The starting design is an antibody Fv set against a VOC family protein from Leptospira.

Target: MPEQNVSRNKTLNLYSINLAGGENCSEPLHFYQSILGGKVLKESFGHAELELQSGLRIVFSKETEHCPVRGGTLTLHMSQNDPIDRILSHCQLLQDVPTQGYSLYEDHWGNWIWLYFAKN

Starting Fv: VH: EVQLVQSGPEVKKPGASIKVSCRASGYTFRVSNITWVRQAPGQGLEWMGWILANGAASNSAQKFQGRVTMTTDTSTSTAYMEVRSLRSDDTAVYYCARLLFIQPDDQNQDYWGQGTLVTVSS VL: DIVMTQSPLSLPVTLGQPASISCRSSRGVVERNGIRFLNWFQQRPGQSPRRLIHNVSILVSGVPDRFSGSGSRTDFTLKISRVEAEDVGVYYCMQKGRRRYTFGQGTKVEIK

Computed backbone of the complex, before any changes:
């Protein structure tokens, strides 16, 4: 379902953001659903859509020569109870900043995930 | 101080297997990658694979799929790489490394093990 | 997989003179968020490899500034402005793809 528009100050509504979908968009769709929740709106090799609880859509698109799709970047706010192994199941570490509580990972499809570990 | 310490050299016969260990200290092992690289005598570096230390994700070169198994033991901060069905052309020095591909300052350095010579001979 | 091709494979040099090593990839090296994942490694005789350069041209901390890197999507160059005795060894370009890495064949630098 599209996000309800509550803006009255002549601003645009954010309808969706895109992440790289790789060769089969079902793969990142299921990975991101497993860590962010939400419901599947569409699922195919070339296109997939995940609607988060907030109503925001994450759209996965297959990159082609004529329709390039760049990887996106997300920041996930981590707490001590979050299942880091599930989050990392399709990722590789690029940069570690442990003194500041940040780590940067790349998923299998070219998207970047910053893990930000909460401090009280 | 960060260290990667590998198991000692080994001599194996063709058809056997070898499991090389790589013990890490001085950084958070569980959430980092370990990369395996080998080098046959007189030859160049050959990437074998990488594994996230918690075991959740890995990739290996096509040439090694089916013969190489990478594992970890987070309780001892040790990575393992096993090559099965050894052939004479598997004779090489095997390295483990913690490689970071974004290094904004001197606090995000690579670390390499000392290498493990594996000799496969009849 | 991407093939990384180095030239020359053997490079005899005179102390104090410049050296230049070429690396070409069979496809564009991955670029993400302003980072192109092309690296240069040095392996001195009897030692483990060490990284000299990441992101095409950025020196790793502690690497002497006589080393420099440059290049574009598929063509990359490592230069040593004045070769010193400690620079003897084998130099490798290396690309990081999304899942897999590839080294070039190596360039052996020797003092002539």
């Amino acid at each position: 379902m599209p996000e309800q528009n509550v803006s009255r100050n002549k601003t645009l509504n954010l309808y969706s953001i895109n992440l790289a979908g790789g060769e089969n968009c079902s793969e990142p769709l299921h990975f991101y659903q497993s860590i962010l929740g939400g419901k599947v709106l569409k699922e195919s090799f070339g296109h997939a859509e995940l609607e988060l609880q907030s109503g925001l859509r994450i759209v996965f698109s297959k990159e082609t020569e004529h329709c390039p799709v760049r990887g996106g970047t997300l920041t996930l706010h981590m707490s001590q109870n979050d299942p880091i192994d599930r989050i990392l199941s399709h990722c590789q570490l690029l940069q570690d900043v442990p003194t500041q509580g940040y780590s940067l990972y790349e998923d299998h499809w070219g998207n970047w995930i910053w893990l930000y570990f909460a401090k009280n | 101080e960060v260290q990667l310490v590998q198991s000692g050299p080994e001599v194996k016969k063709p058809g056997a297997s070898i499991k090389v260990s790589c013990r890490a200290s001085g950084y958070t092992f569980r959430v980092s990658n370990i990369t395996w690289v080998r080098q046959a005598p007189g030859q160049g570096l050959e990437w074998m694979g990488w594994i996230l230390a918690n075991g959740a994700a890995s990739n290996s070169a096509q040439k090694f799929q089916g013969r190489v198994t990478m594992t970890t033991d987070t309780s001892t901060s040790t990575a393992y790489m096993e090559v099965r069905s050894l052939r004479s052309d598997d004779t090489a020095v095997y390295y483990c490394a913690r490689l970071l591909f974004i290094q904004p300052d001197d606090q995000n350095q690579d670390y390499w093990g000392q290498g493990t010579l594996v000799t496969v001979s009849s | 997989d991407i093939v990384m091709t180095q030239s020359p494979l053997s490079l005899p040099v005179t102390l104090g003179q410049p050296a230049s090593i070429s690396c070409r990839s069979s496809r564009g090296v991955v670029e993400r968020n302003g980072i192109r994942f092309l690296n240069w490694f040095q392996q001195r005789p009897g030692q483990s490899p060490r990284r000299l350069i990441h992101n095409v041209s950025i020196l790793v901390s502690g690497v002497p500034d006589r080393f420099s890197g440059s290049g574009s999507r598929t063509d990359f160059t490592l230069k040593i402005s004045r070769v010193e005795a400690e620079d003897v060894g084998v130099y490798y370009c290396m690309q990081k793809g999304r899942r897999r890495y590839t080294f070039g064949q190596g360039t052996k630098v020797e003092i002539k």

All structures and binding outcomes here are computed, and none has been checked by experiment. Residues are numbered sequentially along each chain; H: and L: mark the heavy and light chains, and target residues have no prefix.

The Fv sits over the target strand running from C91 to V97. In CDR-H3, H:I102 forms a backbone-to-backbone hydrogen bond with L94, and H:L100 rests against L93. H:W50 and L:Y101 meet Q92, while L:R32 and L:N33 cover W112. Salt bridges join H:R30 to D85, L:K96 to E106 and L:R98 to E63.

## Trial 1: H:N33T

H:N33T, in CDR-H1, gives a large predicted loss. The asparagine only grazes Q92 and L93, yet the threonine variant cannot be placed reliably on the target. Such light contacts do not explain a loss of this size.

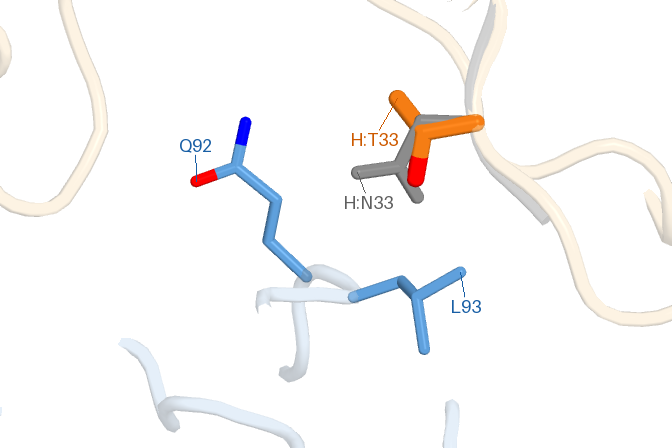
H:N33T laid onto the earlier pose, with the old side chain gray, the new one orange, and target residues Q92 and L93 blue. Here and below, any dashes link polar atoms that lie close in one sampled model; a bond that most other predictions lack is treated as absent in the text.

## Trial 2: H:N59K, L:F37H, L:Y101M

With H:N59K, L:F37H and L:Y101M, the Fv is predicted to bind much more weakly. H:N59 has no stable contact, but L:F37 lies against L94 and L:Y101 hydrogen-bonds to Q92. No dependable pose emerges. A more polar ring beside L94 or the missing tyrosine hydroxyl could be responsible, though the effects cannot be separated.

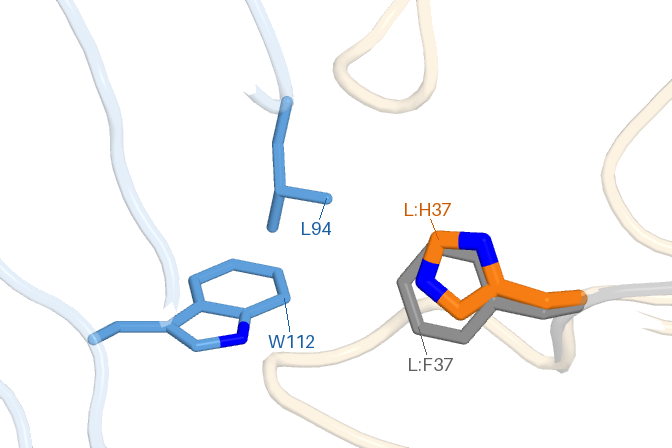
L:F37H laid onto the earlier pose, beside target L94 and W112.

## Trial 3: H:N54L

The CDR-H2 edit H:N54L is predicted to be strongly deleterious. The asparagine brushes D85 and L88, and the variant's placement is uncertain. Leucine may be a poor neighbour for the charged D85, but the contacts do not settle the cause.

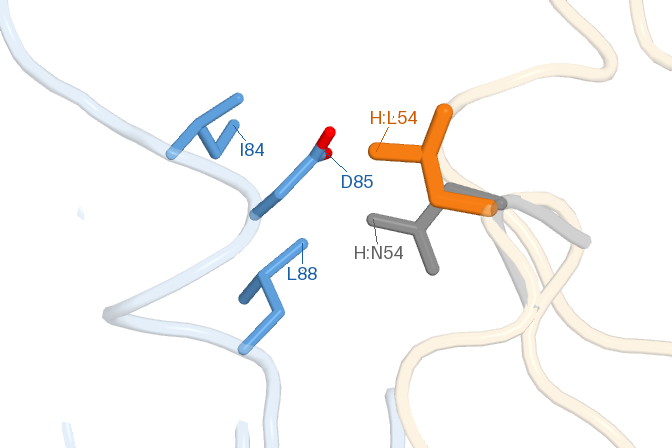
H:N54L superimposed on the earlier pose, near target I84, D85 and L88.

## Trial 4: H:I102V, L:R32Y, L:Y101F

Combining H:I102V, L:R32Y and L:Y101F produces a large predicted loss. In the current lead, H:I102 touches L94, Q95 and W112, and L:R32 hydrogen-bonds to the G110 backbone. Phenylalanine cannot reproduce the hydroxyl chemistry of L:Y101 at Q92, which is one possible cause, but there is no reliable pose to inspect.

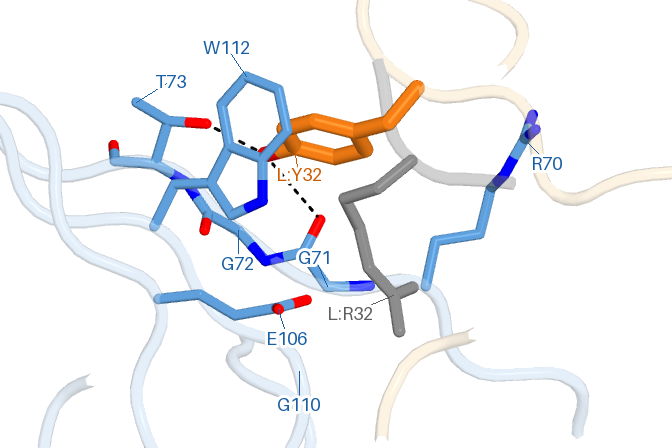
L:R32Y among target residues including T73, E106, G110 and W112.

## Trial 5: H:W50F

The H:W50F variant is predicted to bind more weakly. The CDR-H2 tryptophan lies against Q92, and with phenylalanine the binding mode becomes unclear. The smaller ring probably offers the glutamine too little surface.

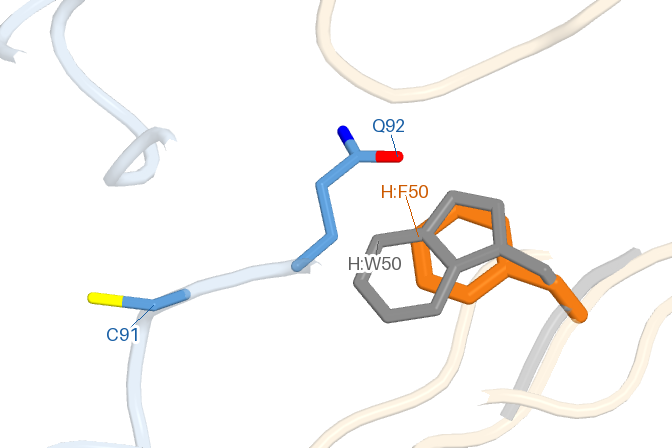
H:W50F next to target C91 and Q92.

## Trial 6: H:A56S, H:L100F, L:R32D

Together, H:A56S, H:L100F and L:R32D are predicted to be strongly deleterious. The original residues touch S89, L93 and the G110/W112 patch respectively; their replacements cannot be located with confidence. Phenylalanine might crowd L93, or aspartate might be repelled by E106, but neither is tested alone.

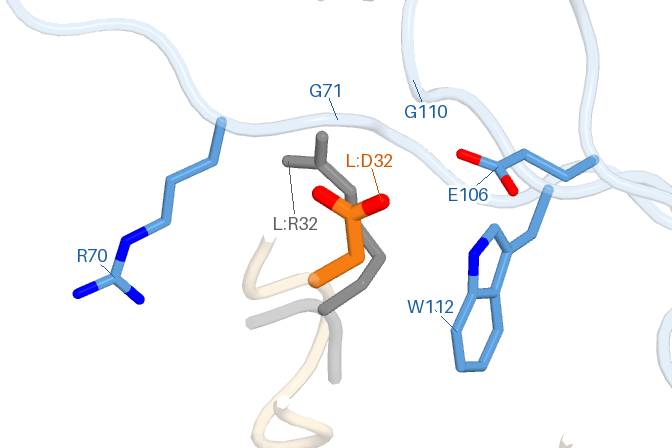
L:R32D with target R70, G71, E106, G110 and W112.

## Trial 7: L:F37L

L:F37L, in CDR-L1, brings a predicted loss. Phenylalanine contacts L94, whereas the leucine variant has no well-defined pose. Since both are hydrophobic, the ring's size or flat shape seems to matter.

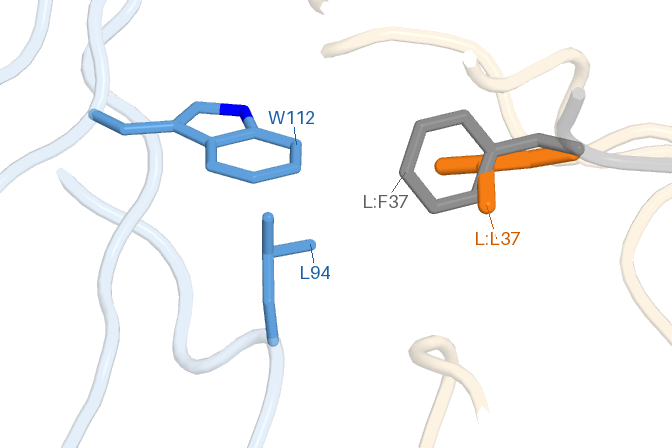
L:F37L beside target L94 and W112.

## Trial 8: L:R32T

L:R32T is predicted to be neutral, so the starting design remains the current lead. Threonine stays against W112 and trades arginine's hydrogen bond to the G110 backbone for one to E106. Elsewhere, the H:R30 salt bridge disappears, H:A56 shifts from S89 to D85 and L88, and H:L100 reaches Q95. These changes may offset one another, and arginine itself appears dispensable at L:32.

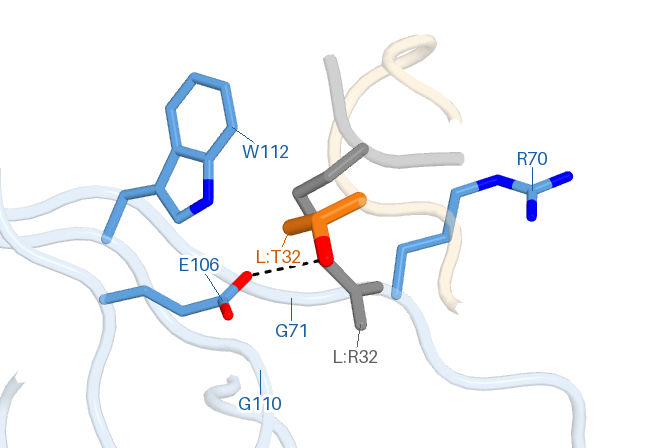
L:R32T near target R70, G71, E106, G110 and W112.

## Trial 9: H:V31R, H:I102V, L:R32K

H:V31R, H:I102V and L:R32K yield a predicted gain, and all three enter the current lead. Where H:V31 offers only a backbone hydrogen bond to Y105, arginine forms a salt bridge with D96, hydrogen-bonds to S103 and Y105, and leans on L88. H:V102 keeps isoleucine's contacts and adds L104. L:K32 stays on W112 but moves its hydrogen bonding from G110 to T73 and the backbones of G71 and G72.

Around them, H:L52 gains H90, H:L100 gains L94, and H:Q103 hydrogen-bonds to Q95 as H:P104 leaves it. The long, charged arginine is a plausible contributor, but the result belongs to the combination.

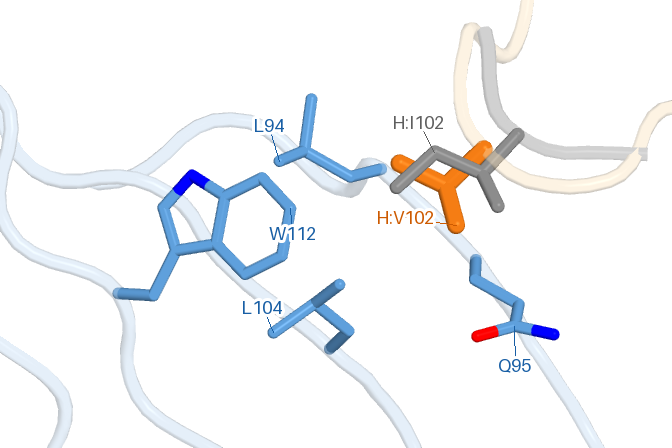
H:I102V with target L94, Q95, L104 and W112.

## Trial 10: H:S32F

With H:S32F, the design is predicted to bind more tightly and becomes the current lead. The CDR-H1 serine scarcely reaches L93, while phenylalanine settles against it. The ring likely buries hydrophobic surface that the small polar side chain leaves exposed.

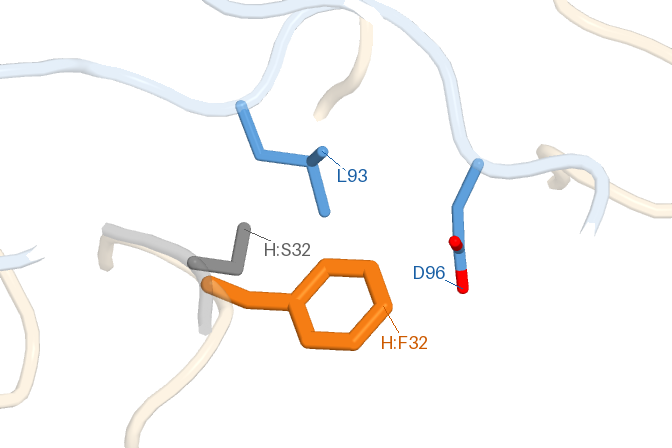
H:S32F beside target L93 and D96.

## Trial 11: H:R30G, H:R31N, H:L100F

The set H:R30G, H:R31N and H:L100F causes a large predicted loss. The salt bridges to D85 and D96 both vanish: glycine has no lasting contact, and asparagine touches L93 instead. H:F100 gives up leucine's hold on L93 and L94. H:F101 and H:V102 also lose their backbone hydrogen bonds to L94, although H:F101 now rests against it. Charge pairing and strand pairing fail together, so either could underlie the result.

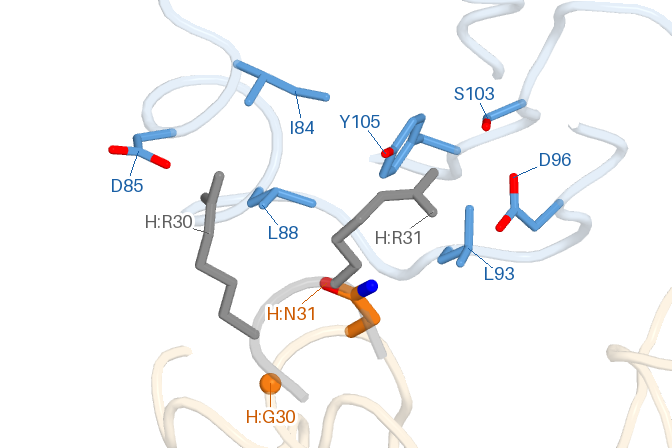
H:R31N and H:R30G with target residues including D85, L88, L93, D96 and S103.

## Trial 12: H:F32V

H:F32V is predicted to weaken binding greatly. Valine makes only glancing contact with L93. H:L52 also loses H90 and Q92, and L:K32 its bond to G72, while H:Q107 picks up T99. Taken with the serine result, this suggests that reaching L93 takes a large side chain, and hydrophobicity alone is insufficient.

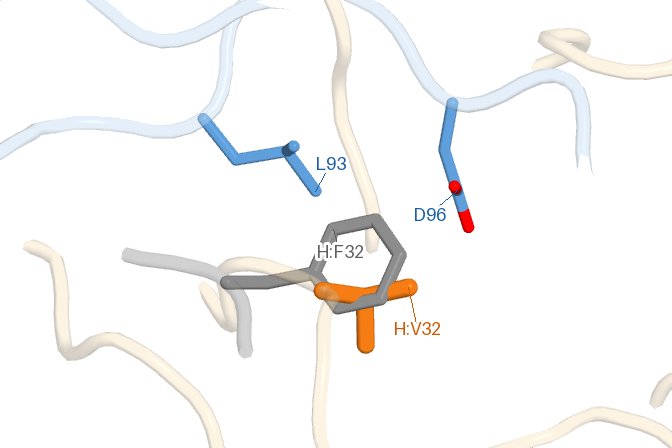
H:F32V beside target L93 and D96.

## Trial 13: H:R30G, L:K96S, L:Y101G

A variant carrying H:R30G, L:K96S and L:Y101G is predicted to bind far more weakly. It lacks the side chains that form salt bridges with D85 and E106 and hydrogen-bond to Q92, and it finds no convincing pose. Removing several polar anchors at once probably explains this, though their individual shares are unknown.

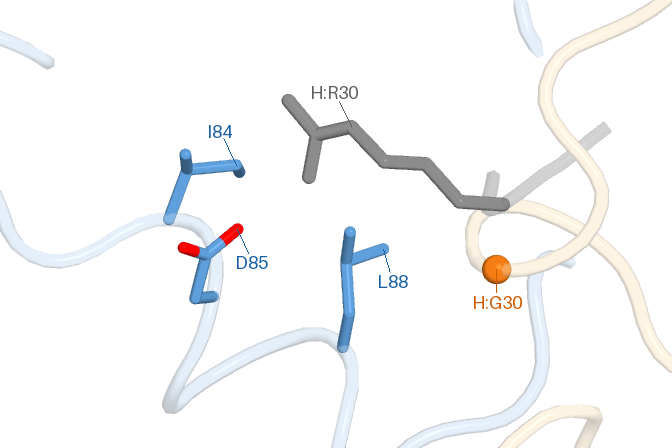
H:R30G near target I84, D85 and L88.

## Trial 14: H:A56G

H:A56G is predicted to be beneficial and joins the current lead. Glycine gives up alanine's contact with S89, but its CDR-H2 neighbours gain contacts, H:L52 with C91 and H:N54 with L88. Meanwhile H:Q103 goes from hydrogen bonding with Q95 to simply lying against it. Losing the methyl group, or gaining backbone freedom, may let CDR-H2 sit closer.

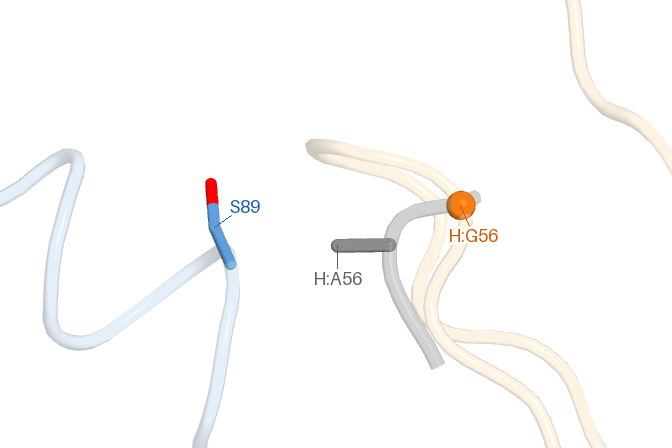
H:A56G next to target S89.

## Trial 15: H:L100I, H:Q103Y, L:R99S

H:L100I, H:Q103Y and L:R99S amount to a predicted loss. Isoleucine keeps L94 but loses L93, tyrosine only skims Q95, and serine drops arginine's hydrogen bond and packing with H108. H:N108 also stops packing against Q95 and D96. Each site loses contact, so the cost may be shared.

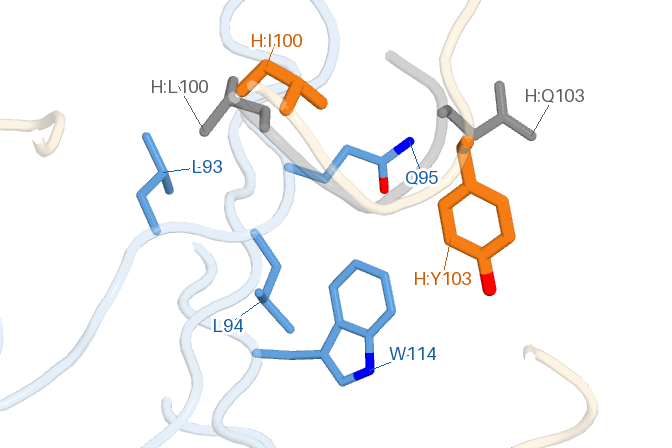
H:L100I and H:Q103Y with target L93, L94, Q95 and W114.

## The final design and what the target favors

The best design is that of trial 14, carrying H:V31R, H:S32F, H:A56G, H:I102V and L:R32K. Its interface is modelled with confidence, and it is predicted to bind much more tightly than the start.

Final Fv: VH: EVQLVQSGPEVKKPGASIKVSCRASGYTFRRFNITWVRQAPGQGLEWMGWILANGGASNSAQKFQGRVTMTTDTSTSTAYMEVRSLRSDDTAVYYCARLLFVQPDDQNQDYWGQGTLVTVSS VL: DIVMTQSPLSLPVTLGQPASISCRSSRGVVEKNGIRFLNWFQQRPGQSPRRLIHNVSILVSGVPDRFSGSGSRTDFTLKISRVEAEDVGVYYCMQKGRRRYTFGQGTKVEIK

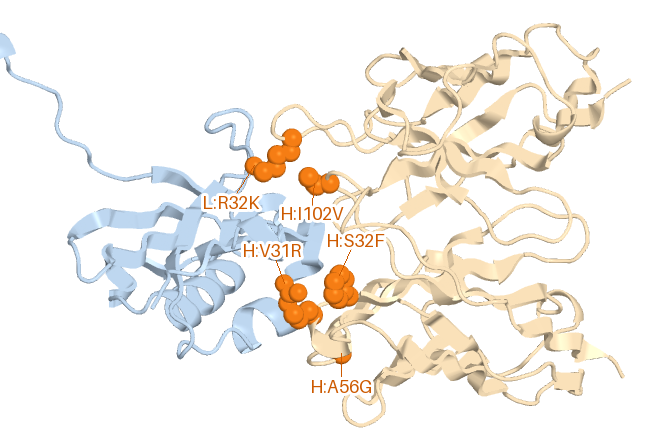
The final complex, with the target pale blue, the binder pale orange and side chains that differ from the start as orange spheres.

The predictions favor a binder built around the target's Q92 to D96 stretch. CDR-H3 pairs its backbone with L94 through H:F101 and H:V102, while H:L100 and a large ring at H:32 cover L93. Single edits support phenylalanine at H:32 and L:37, tryptophan at H:50 and glycine at H:56. They also favor keeping H:N33 and H:N54, which hydrogen-bond to Q92 and S89 respectively in the final model.

Around this core, the models favor positive side chains at H:30, H:31 and L:96, facing D85, D96 and E106, and tyrosine at L:101 for Q92, although that evidence comes from combined edits. L:32 is more permissive, with arginine, threonine and lysine all maintaining contact with W112.

The predictions argue against shrinking the aromatics at H:32, H:50 and L:37, stripping several polar anchors together, or assuming that a lightly touching residue is free to change. Replacing H:L100 also calls for caution, since every combination that does so is a predicted loss.